The surface this binder covers is made of two short helical stretches and the loops beside them, on an FGGY family carbohydrate kinase from Bacilli. These enzymes use ATP to phosphorylate sugars. The patch is mixed: lysines and an arginine give it positive charge, a few acidic residues sit among them, and isoleucines offer small greasy footholds. The sequence may be one domain of the full protein.

Target sequence: MSAVVLGIDLGTSAVKVSAIDKQGNVVAQASAKYALQQPHPGYSEQDPEDWVTQTTQAIRELLQQSEVTADQIEGLSYSGQMHGLVLLDESATVLRPAILWNDTRTTSQCRELESQFGDDFIKITGNRPLEGFTLPKLLWVKENEPNIWKRARTFLLPKDYLRYRMTGKLAMDKSDATGTVLLDITTSQWSETLCNQLDIPLTLCPPLIESTAYVGHIRVRLKTT

The binder is a 63-residue helical miniprotein.

Starting binder sequence: MDLLEFVMEEFRRTGALDPESRRIIVEALRELFEIGMGGYAIQQSRRDPELRRFFLEVIRELR

Structure prediction before any mutation:
Amino acid sequence: MSAVVLGIDLGTSAVKVSAIDKQGNVVAQASAKYALQQPHPGYSEQDPEDWVTQTTQAIRELLQQSEVTADQIEGLSYSGQMHGLVLLDESATVLRPAILWNDTRTTSQCRELESQFGDDFIKITGNRPLEGFTLPKLLWVKENEPNIWKRARTFLLPKDYLRYRMTGKLAMDKSDATGTVLLDITTSQWSETLCNQLDIPLTLCPPLIESTAYVGHIRVRLKTT
Amino acid sequence: MDLLEFVMEEFRRTGALDPESRRIIVEALRELFEIGMGGYAIQQSRRDPELRRFFLEVIRELR
Repeated sequence: MSAVVLGIDLGTSAVKVSAIDKQGNVVAQASAKYALQQPHPGYSEQDPEDWVTQTTQAIRELLQQSEVTADQIEGLSYSGQMHGLVLLDESATVLRPAILWNDTRTTSQCRELESQFGDDFIKITGNRPLEGFTLPKLLWVKENEPNIWKRARTFLLPKDYLRYRMTGKLAMDKSDATGTVLLDITTSQWSETLCNQLDIPLTLCPPLIESTAYVGHIRVRLKTT
Repeated sequence: MDLLEFVMEEFRRTGALDPESRRIIVEALRELFEIGMGGYAIQQSRRDPELRRFFLEVIRELR
């Protein structure tokens, strides 16, 4: 048995973990489910700790049900839910339930973005403001949960939070960052214009990394709890 | 099989030089922008200056 990479797909209802060999074949897989919370009509939230717990469980099951051993795992590849919002404090502790891609609460924030920026928003981000994107969720928290906003130090997408918890690496890849609508598509960097004009600290934005394969990553922490 | 992969391959094959190829590519790119994939498409095209310029020109005509 040669080296494998774990592909981790953090979906809306479940995480799927696949062991992938050098030829690209899936040689083992497992999945685990997590709850979705809808405290109001149009709200869609999850506890980011459920993602960590269920991913760990899926990896444990994959190792128990197959010939793949932990020593064979040489890297992790992450995909999954886009556009969601995870907010972290200065200790990288989650401040509130994640607001998911299919949450529709941010209509007024989208209208504010259209009113303030017009066509310049498209020129900077390549998109119109839509409720699914991350920036409207940031603005919603700033306006509606100011005590949480004051403590916020970093935001991440759901898959980036999972990567952070599994590897210790706090970052966001540039391709996924386009879905935040806070990335400047001309520079592939966080937009200083949007951050300044919306009063969002540039330091809230995580480090950006290239959207390349995760081969050779980082020890997997496999907890039994 | 990805719609973006189709658009990029078709542009690289044809350059969108003939009217039929241009129409097919523009229609597919319009669908991508309608679902919020405009920024992603432009980011994926950044190492191909002709493709990137074409994508930006199409975006300016959408609204």

In the starting model, the binder's helix 3 does much of the work. Gly38 and Gly39 make backbone hydrogen bonds to the target's Asn127 and Gly126, Ile42 packs on Ile185, and Gln43 sits against Lys174 and Thr178. Around it, binder residues Glu34, Arg47 and Arg63 form salt bridges with target residues Arg128, Glu210 and Asp119. All structures and binding outcomes here are computed from predicted interfaces; nothing has been measured.

## Y40W/R47M

If the Y40W/R47M design were built, would it beat the parent sequence at binding the target? Probably not; it is predicted to fall far short. In the parent, binder Tyr40 packs on Ser175 and Arg47 pairs with Glu210, both from helix 3. With the changes, the model no longer settles on a dependable pose. Methionine has no charge to offer Glu210, which may be part of the cost, but the two changes can't be separated. The parent sequence stays.

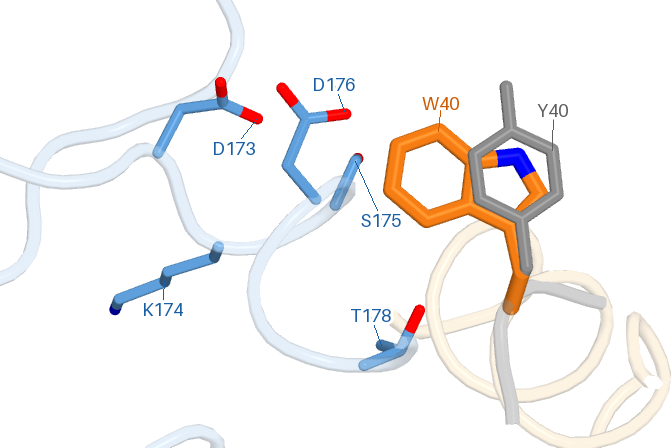
Close-up of Y40W laid onto the earlier pose, with the old side chain gray, the new one orange, and target residues including Lys174, Ser175 and Thr178 blue. These views use one predicted model apiece and draw its polar contacts as dashes; a bond that most other predictions lack is treated as absent in the text.

## R52Y/E61D

Which direction does binding move with R52Y/E61D? Downward, by the model's estimate, and plainly so. Both positions are on helix 4. Arg52 only grazes the target's Ile185 and Thr186, and Glu61 has no lasting contact at all. The new design yields no trustworthy pose, so there are no new contacts to read, and the old ones are too thin to explain the drop. The parent sequence is unchanged.

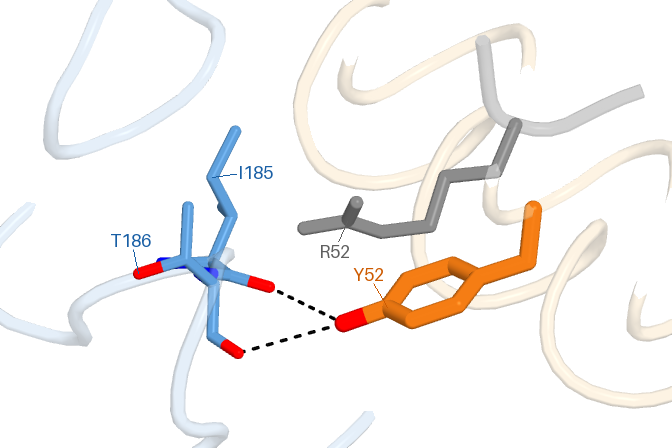
Close-up of R52Y near target residues Ile185 and Thr186.

## I42M/R46T

Briefly, what does I42M/R46T do to binding? It impairs it, with a large predicted loss. On helix 3, binder Ile42 packs on the target's Ile185, while Arg46 lies lightly against Ser188 and Glu210. The altered design has no reliable modelled placement. Threonine gives up the positive charge near Glu210, a plausible contributor, though the methionine could matter as much. Neither change is kept.

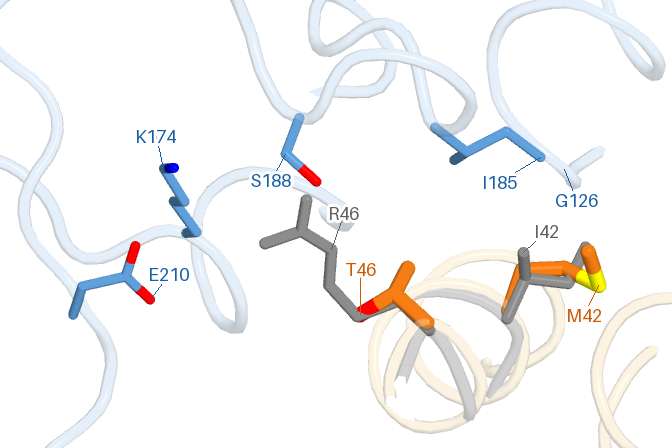
Close-up of I42M and R46T laid onto the earlier pose, with target residues including Ile185, Ser188 and Glu210.

## G36M/R46A

Better, worse or tie: which tag suits the G36M/R46A design? Worse, and by a wide margin in the prediction. Gly36 sits in the loop before helix 3, brushing the target's Asn127, Leu130 and Phe133. Arg46 is again the lightly placed neighbor of Ser188 and Glu210. No pose can be trusted once both change. A long side chain where glycine has none may crowd the loop, but alanine at 46 also removes a charge, so the blame stays shared. The parent sequence holds.

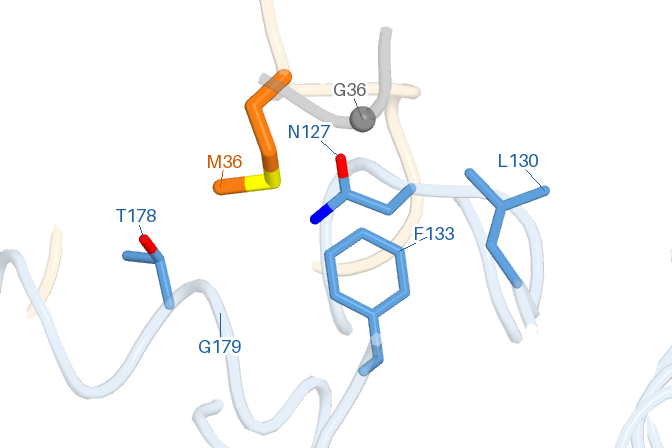
Close-up of G36M laid onto the earlier pose, with target residues including Asn127, Leu130 and Phe133.

## Q43E/L62Y

True or false: relative to the parent sequence, Q43E/L62Y would favor binding to the target? True, according to the prediction, by a clear step. On helix 3, Glu43 keeps the contacts Gln43 had: packing on Lys174 and Thr178, and a hydrogen bond to Ser188. What it adds is a negative charge beside a lysine, which probably suits this spot. In the C-terminal loop, Leu62 had no steady contact, whereas Tyr62 packs on the target's Ile122. Binder Ile59 also now packs on Ile122 and Gly126. The gain belongs to the pair, and both changes are carried forward.

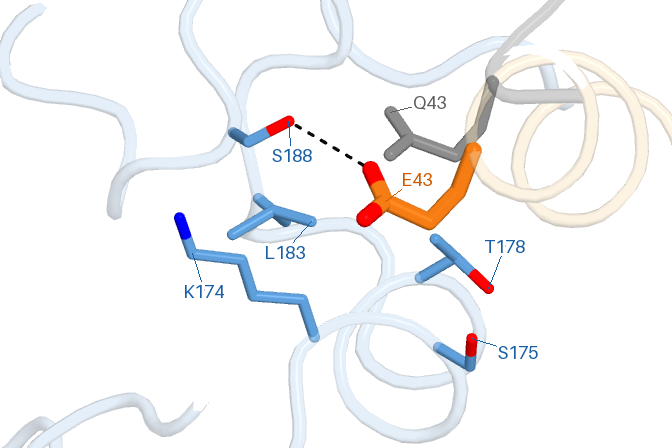
Close-up of Q43E, with target residues including Lys174, Thr178 and Ser188.

## E43A/R60E

What happens to binding if we go with E43A/R60E? It gets much weaker, the model predicts. Glu43 had been packing on Lys174 and Thr178 and hydrogen bonding to Ser188; alanine is too short and nonpolar to replace that. Arg60, on helix 4, merely skims Lys123. The model finds no convincing pose for the new design. Because a glutamate near Lys123 looks reasonable on charge alone, the loss at 43 is the likelier problem, though the pair doesn't prove it. The parent sequence keeps Glu43 and Arg60.

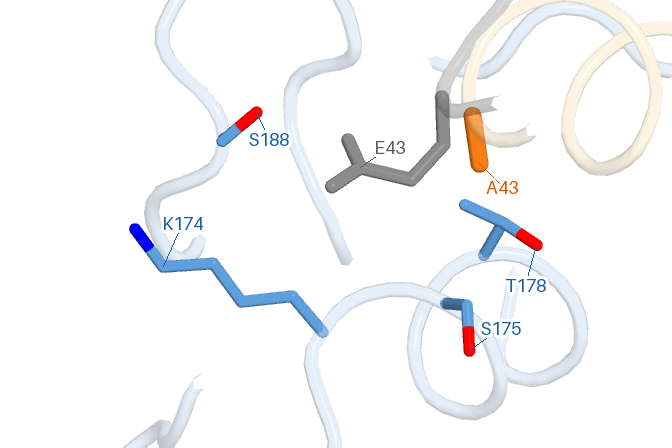
Close-up of E43A, with target residues including Lys174, Thr178 and Ser188.

## F33Y/E43D

Suppose the F33Y/E43D design were made: would it out-bind the parent sequence? Probably not; the expected shortfall is large. Phe33, near the end of helix 2, just reaches the target's Gly126, while Glu43 holds its place by Lys174, Thr178 and Ser188. After the changes, the predicted pose is not dependable. Aspartate keeps the negative charge but is shorter, so it may not reach the same partners. Whether the tyrosine adds to the trouble can't be told from this design alone. Both changes are dropped.

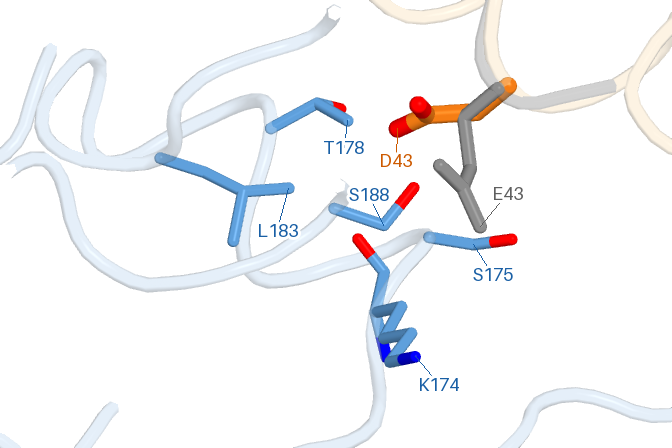
Close-up of E43D laid onto the earlier pose, with target residues including Lys174, Thr178 and Ser188.

## M37F/Y40T

Does M37F/Y40T move binding up or down? Down, and steeply, in the computed ranking. Both residues are on helix 3. Met37 lies close to Asn127 without gripping it, and Tyr40 packs on Ser175. No firm pose emerges for the new design. Threonine lacks tyrosine's broad aromatic ring, so it probably can't cover Ser175 the same way, but the bulkier phenylalanine at 37 is an equally open suspect. The parent sequence remains.

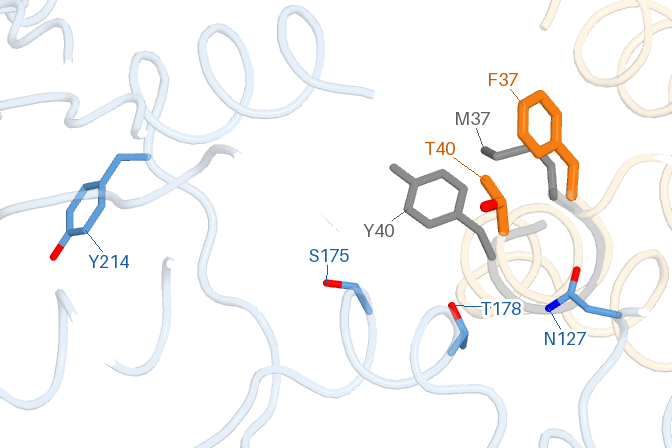
Close-up of Y40T and M37F, with target residues including Asn127 and Ser175.

## F33Y/R52H

In short, does F33Y/R52H help binding or hurt it? It improves it, with a large predicted gain. On helix 2, Tyr33 now packs on the target's Ile122, and its backbone hydrogen bonds with that of Arg128. Nearby, Glu34 packs on Arg128, Leu56 on Thr186, and Tyr62 on Asp119. There is a price: Arg52 had hydrogen bonded to the backbone of Ile185 and Thr186, and His52 has no steady contact, while Ile59 no longer packs on Gly126. Tyrosine's mix of ring and hydroxyl probably suits this partly greasy, partly polar edge. Since F33Y appears here in a winning pair, E43D looks the likelier fault in the earlier F33Y/E43D design. Both new changes join the parent sequence.

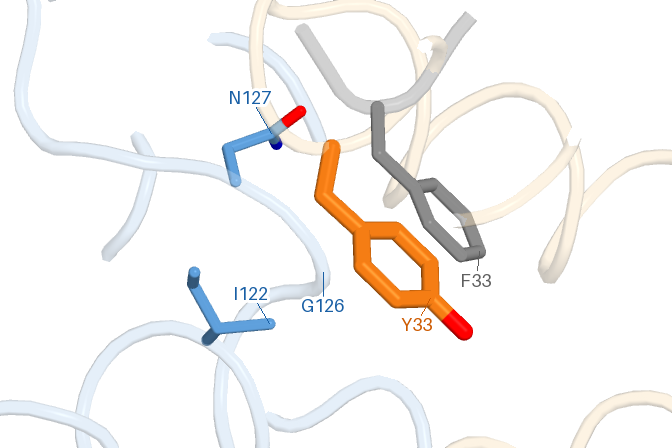
Close-up of F33Y, with target residues Ile122, Gly126 and Asn127.

## R60Q/Y62L

How should the R60Q/Y62L design be tagged: better, worse or tie? Worse, by a plain predicted margin. Gln60 does pack on Lys123, and binder Arg63 now packs on Asp119. But Leu62 loses the contacts Tyr62 made with Asp119 and Ile122. Glu34 also loses its packing and salt bridge with Arg128, and Met37 its backbone hydrogen bond to Asn127. Leucine is greasy but not aromatic, and it seems a poor stand-in here, though R60Q may share the cost. The parent sequence keeps Arg60 and Tyr62.

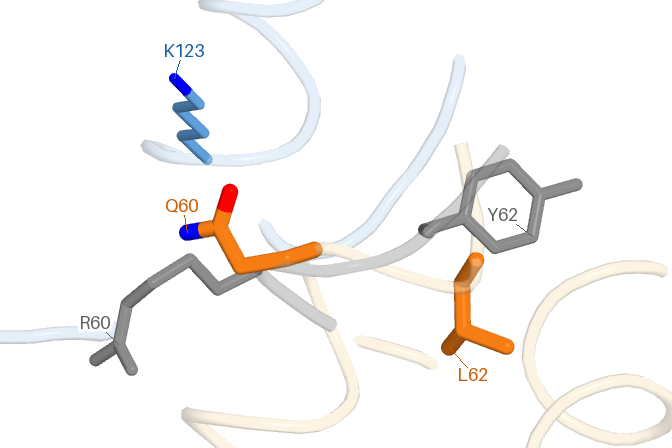
Close-up of Y62L and R60Q, with the old binder laid onto the new pose and target residue Lys123 shown.

## G36E/Q44S

True or false: G36E/Q44S would favor binding over the parent sequence? False; it is predicted to disfavor binding strongly. Gly36 skirts Asn127, Leu130 and Phe133 from its loop, and Gln44, on helix 3, has only a light touch on Ser175. The changed design has no pose worth reading. As with methionine at this position, glutamate puts bulk where glycine leaves room, which may be the issue. The serine's share is unknown. Neither change goes forward.

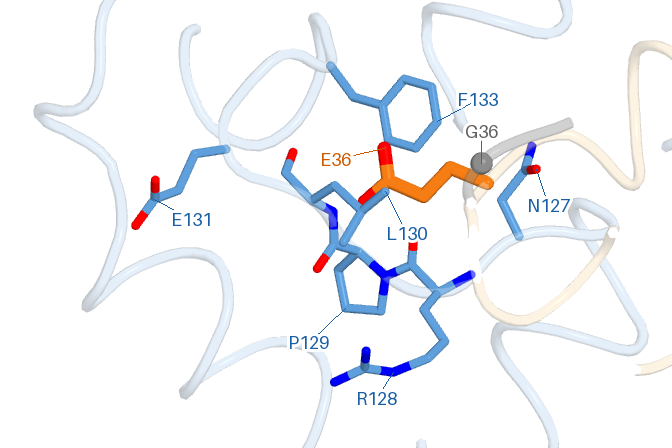
Close-up of G36E laid onto the earlier pose, with target residues including Asn127, Leu130 and Phe133.

## Y33W/R63F

And if we go with Y33W/R63F, what becomes of binding? It weakens sharply, by prediction. Some contacts do look richer: Phe63 packs on Asp119, Ile122 and Lys123 and gains a backbone hydrogen bond to Lys123, while Trp33 hydrogen bonds to the backbone of Gly126. Yet Trp33 gives up Tyr33's packing on Ile122 and the backbone pairing with Arg128. Contacts from Glu34, Met37 and Leu56 drop away too. Tryptophan's larger ring may not fit where tyrosine does, though either change could be driving the shift. The parent sequence stays put.

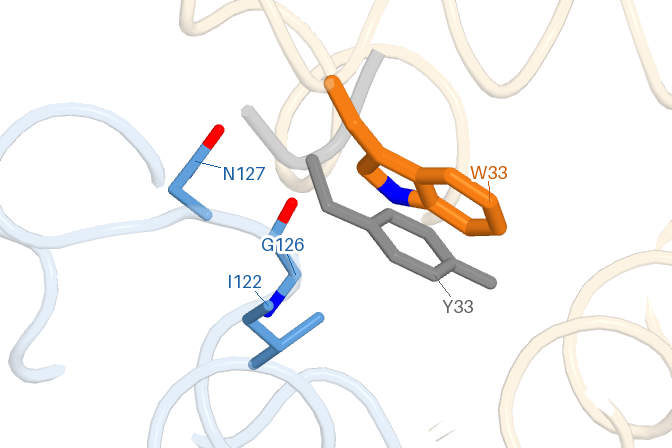
Close-up of Y33W, with target residues Ile122, Gly126 and Asn127.

## R46E/Y62L

Would an R46E/Y62L design, if built, bind the target better than the parent sequence? Probably not; the model expects it to do far worse. Arg46 lies near the like-charged Lys174, but it also hydrogen bonds to Ser188 and forms a salt bridge with Glu210. Glutamate would set two negative charges facing each other there, a likely penalty. Y62L again puts at risk the packing on Asp119 and Ile122. The modelled pose is too uncertain to apportion the loss. Both changes are set aside.

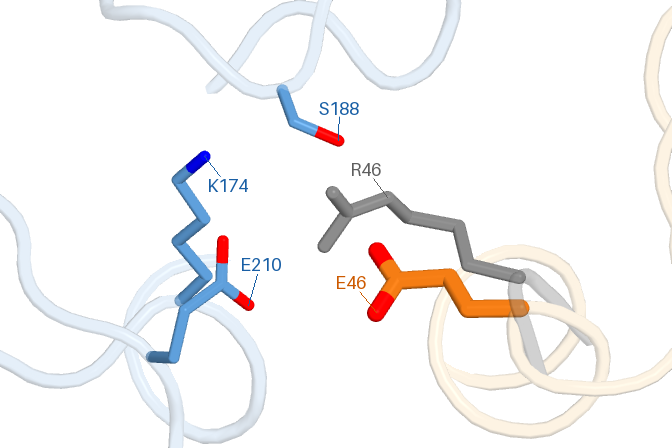
Close-up of R46E laid onto the earlier pose, with target residues Lys174, Ser188 and Glu210.

## M8K/F55L

Which way does M8K/F55L push binding? Upward, by a clear predicted step. Position 8 is on helix 1 and position 55 on helix 4, and neither has a steady target contact before or after the change. The contacts therefore don't explain the gain, and nothing shows which change matters. Both are carried forward.

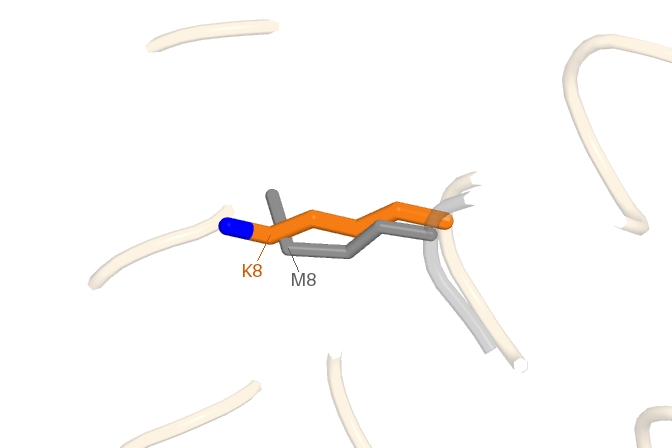
Close-up of M8K, where no target residue is close enough to be drawn.

## R46K/R63L

Briefly, R46K/R63L and binding: help, harm or neither? Harm, and a large amount of it in the prediction. Lys46 keeps the positive charge and hydrogen bonds to Ser188, but the salt bridge with Glu210 is gone. Leu63 packs on Ile122, and Tyr40 regains Ser175. Against that, Tyr33 loses its backbone pairing with Arg128, and Glu34 loses both its packing and its salt bridge there. Positive charge alone seems not to be enough at 46, though R63L may be what disturbs the Arg128 side. The parent sequence stands.

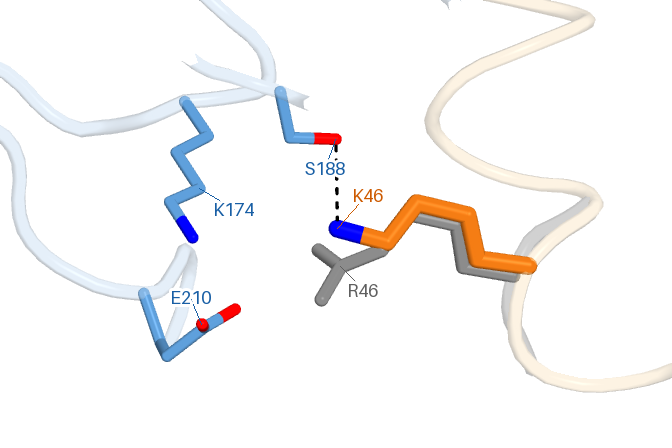
Close-up of R46K, with target residues Lys174, Ser188 and Glu210.

## The best design and what this target wants

The best design overall is the one carrying Q43E, L62Y, F33Y, R52H, M8K and F55L, predicted to bind far better than the start.

Final binder sequence: MDLLEFVKEEFRRTGALDPESRRIIVEALRELYEIGMGGYAIEQSRRDPELHRFLLEVIREYR

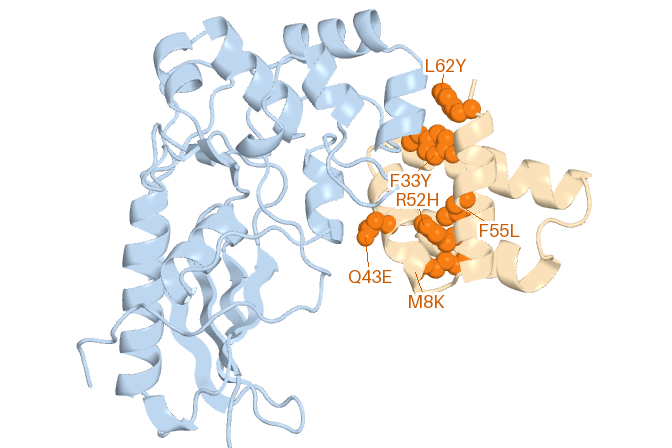
The whole final complex, with the target pale blue, the binder pale orange, and the side chains that differ from the start shown as orange spheres.

The predictions favor a binder that holds the Gly126 to Arg128 loop with backbone hydrogen bonds from Met37, Gly38 and Gly39, and pairs Glu34 with Arg128. Position 36 seems to want glycine, as both larger residues tried there sit in losing pairs.

At 43, they favor a side chain with both length and negative charge, close to Lys174 and Ser188; alanine and aspartate each appear in designs that fall far behind. At 46, arginine is the safest choice, facing Glu210. Threonine, alanine, glutamate and lysine all come in losing pairs, so none is condemned alone.

Around Ile122, tyrosine looks well suited at 33 and 62. Tryptophan at 33 and leucine at 62 accompany losses, the latter twice. Ile42 and Ile59 supply greasy packing on Ile185, and Ile59 also reaches Ile122. Tyr40 is best left alone, even though its contact with Ser175 is not steady in the final model.

What to avoid, then, is bulk at 36, a short side chain at 43, and trading away the contacts with Arg128 for extra packing at 63. The gain from M8K/F55L is a reminder that some predicted improvements arise away from the interface, for reasons the contacts don't reveal.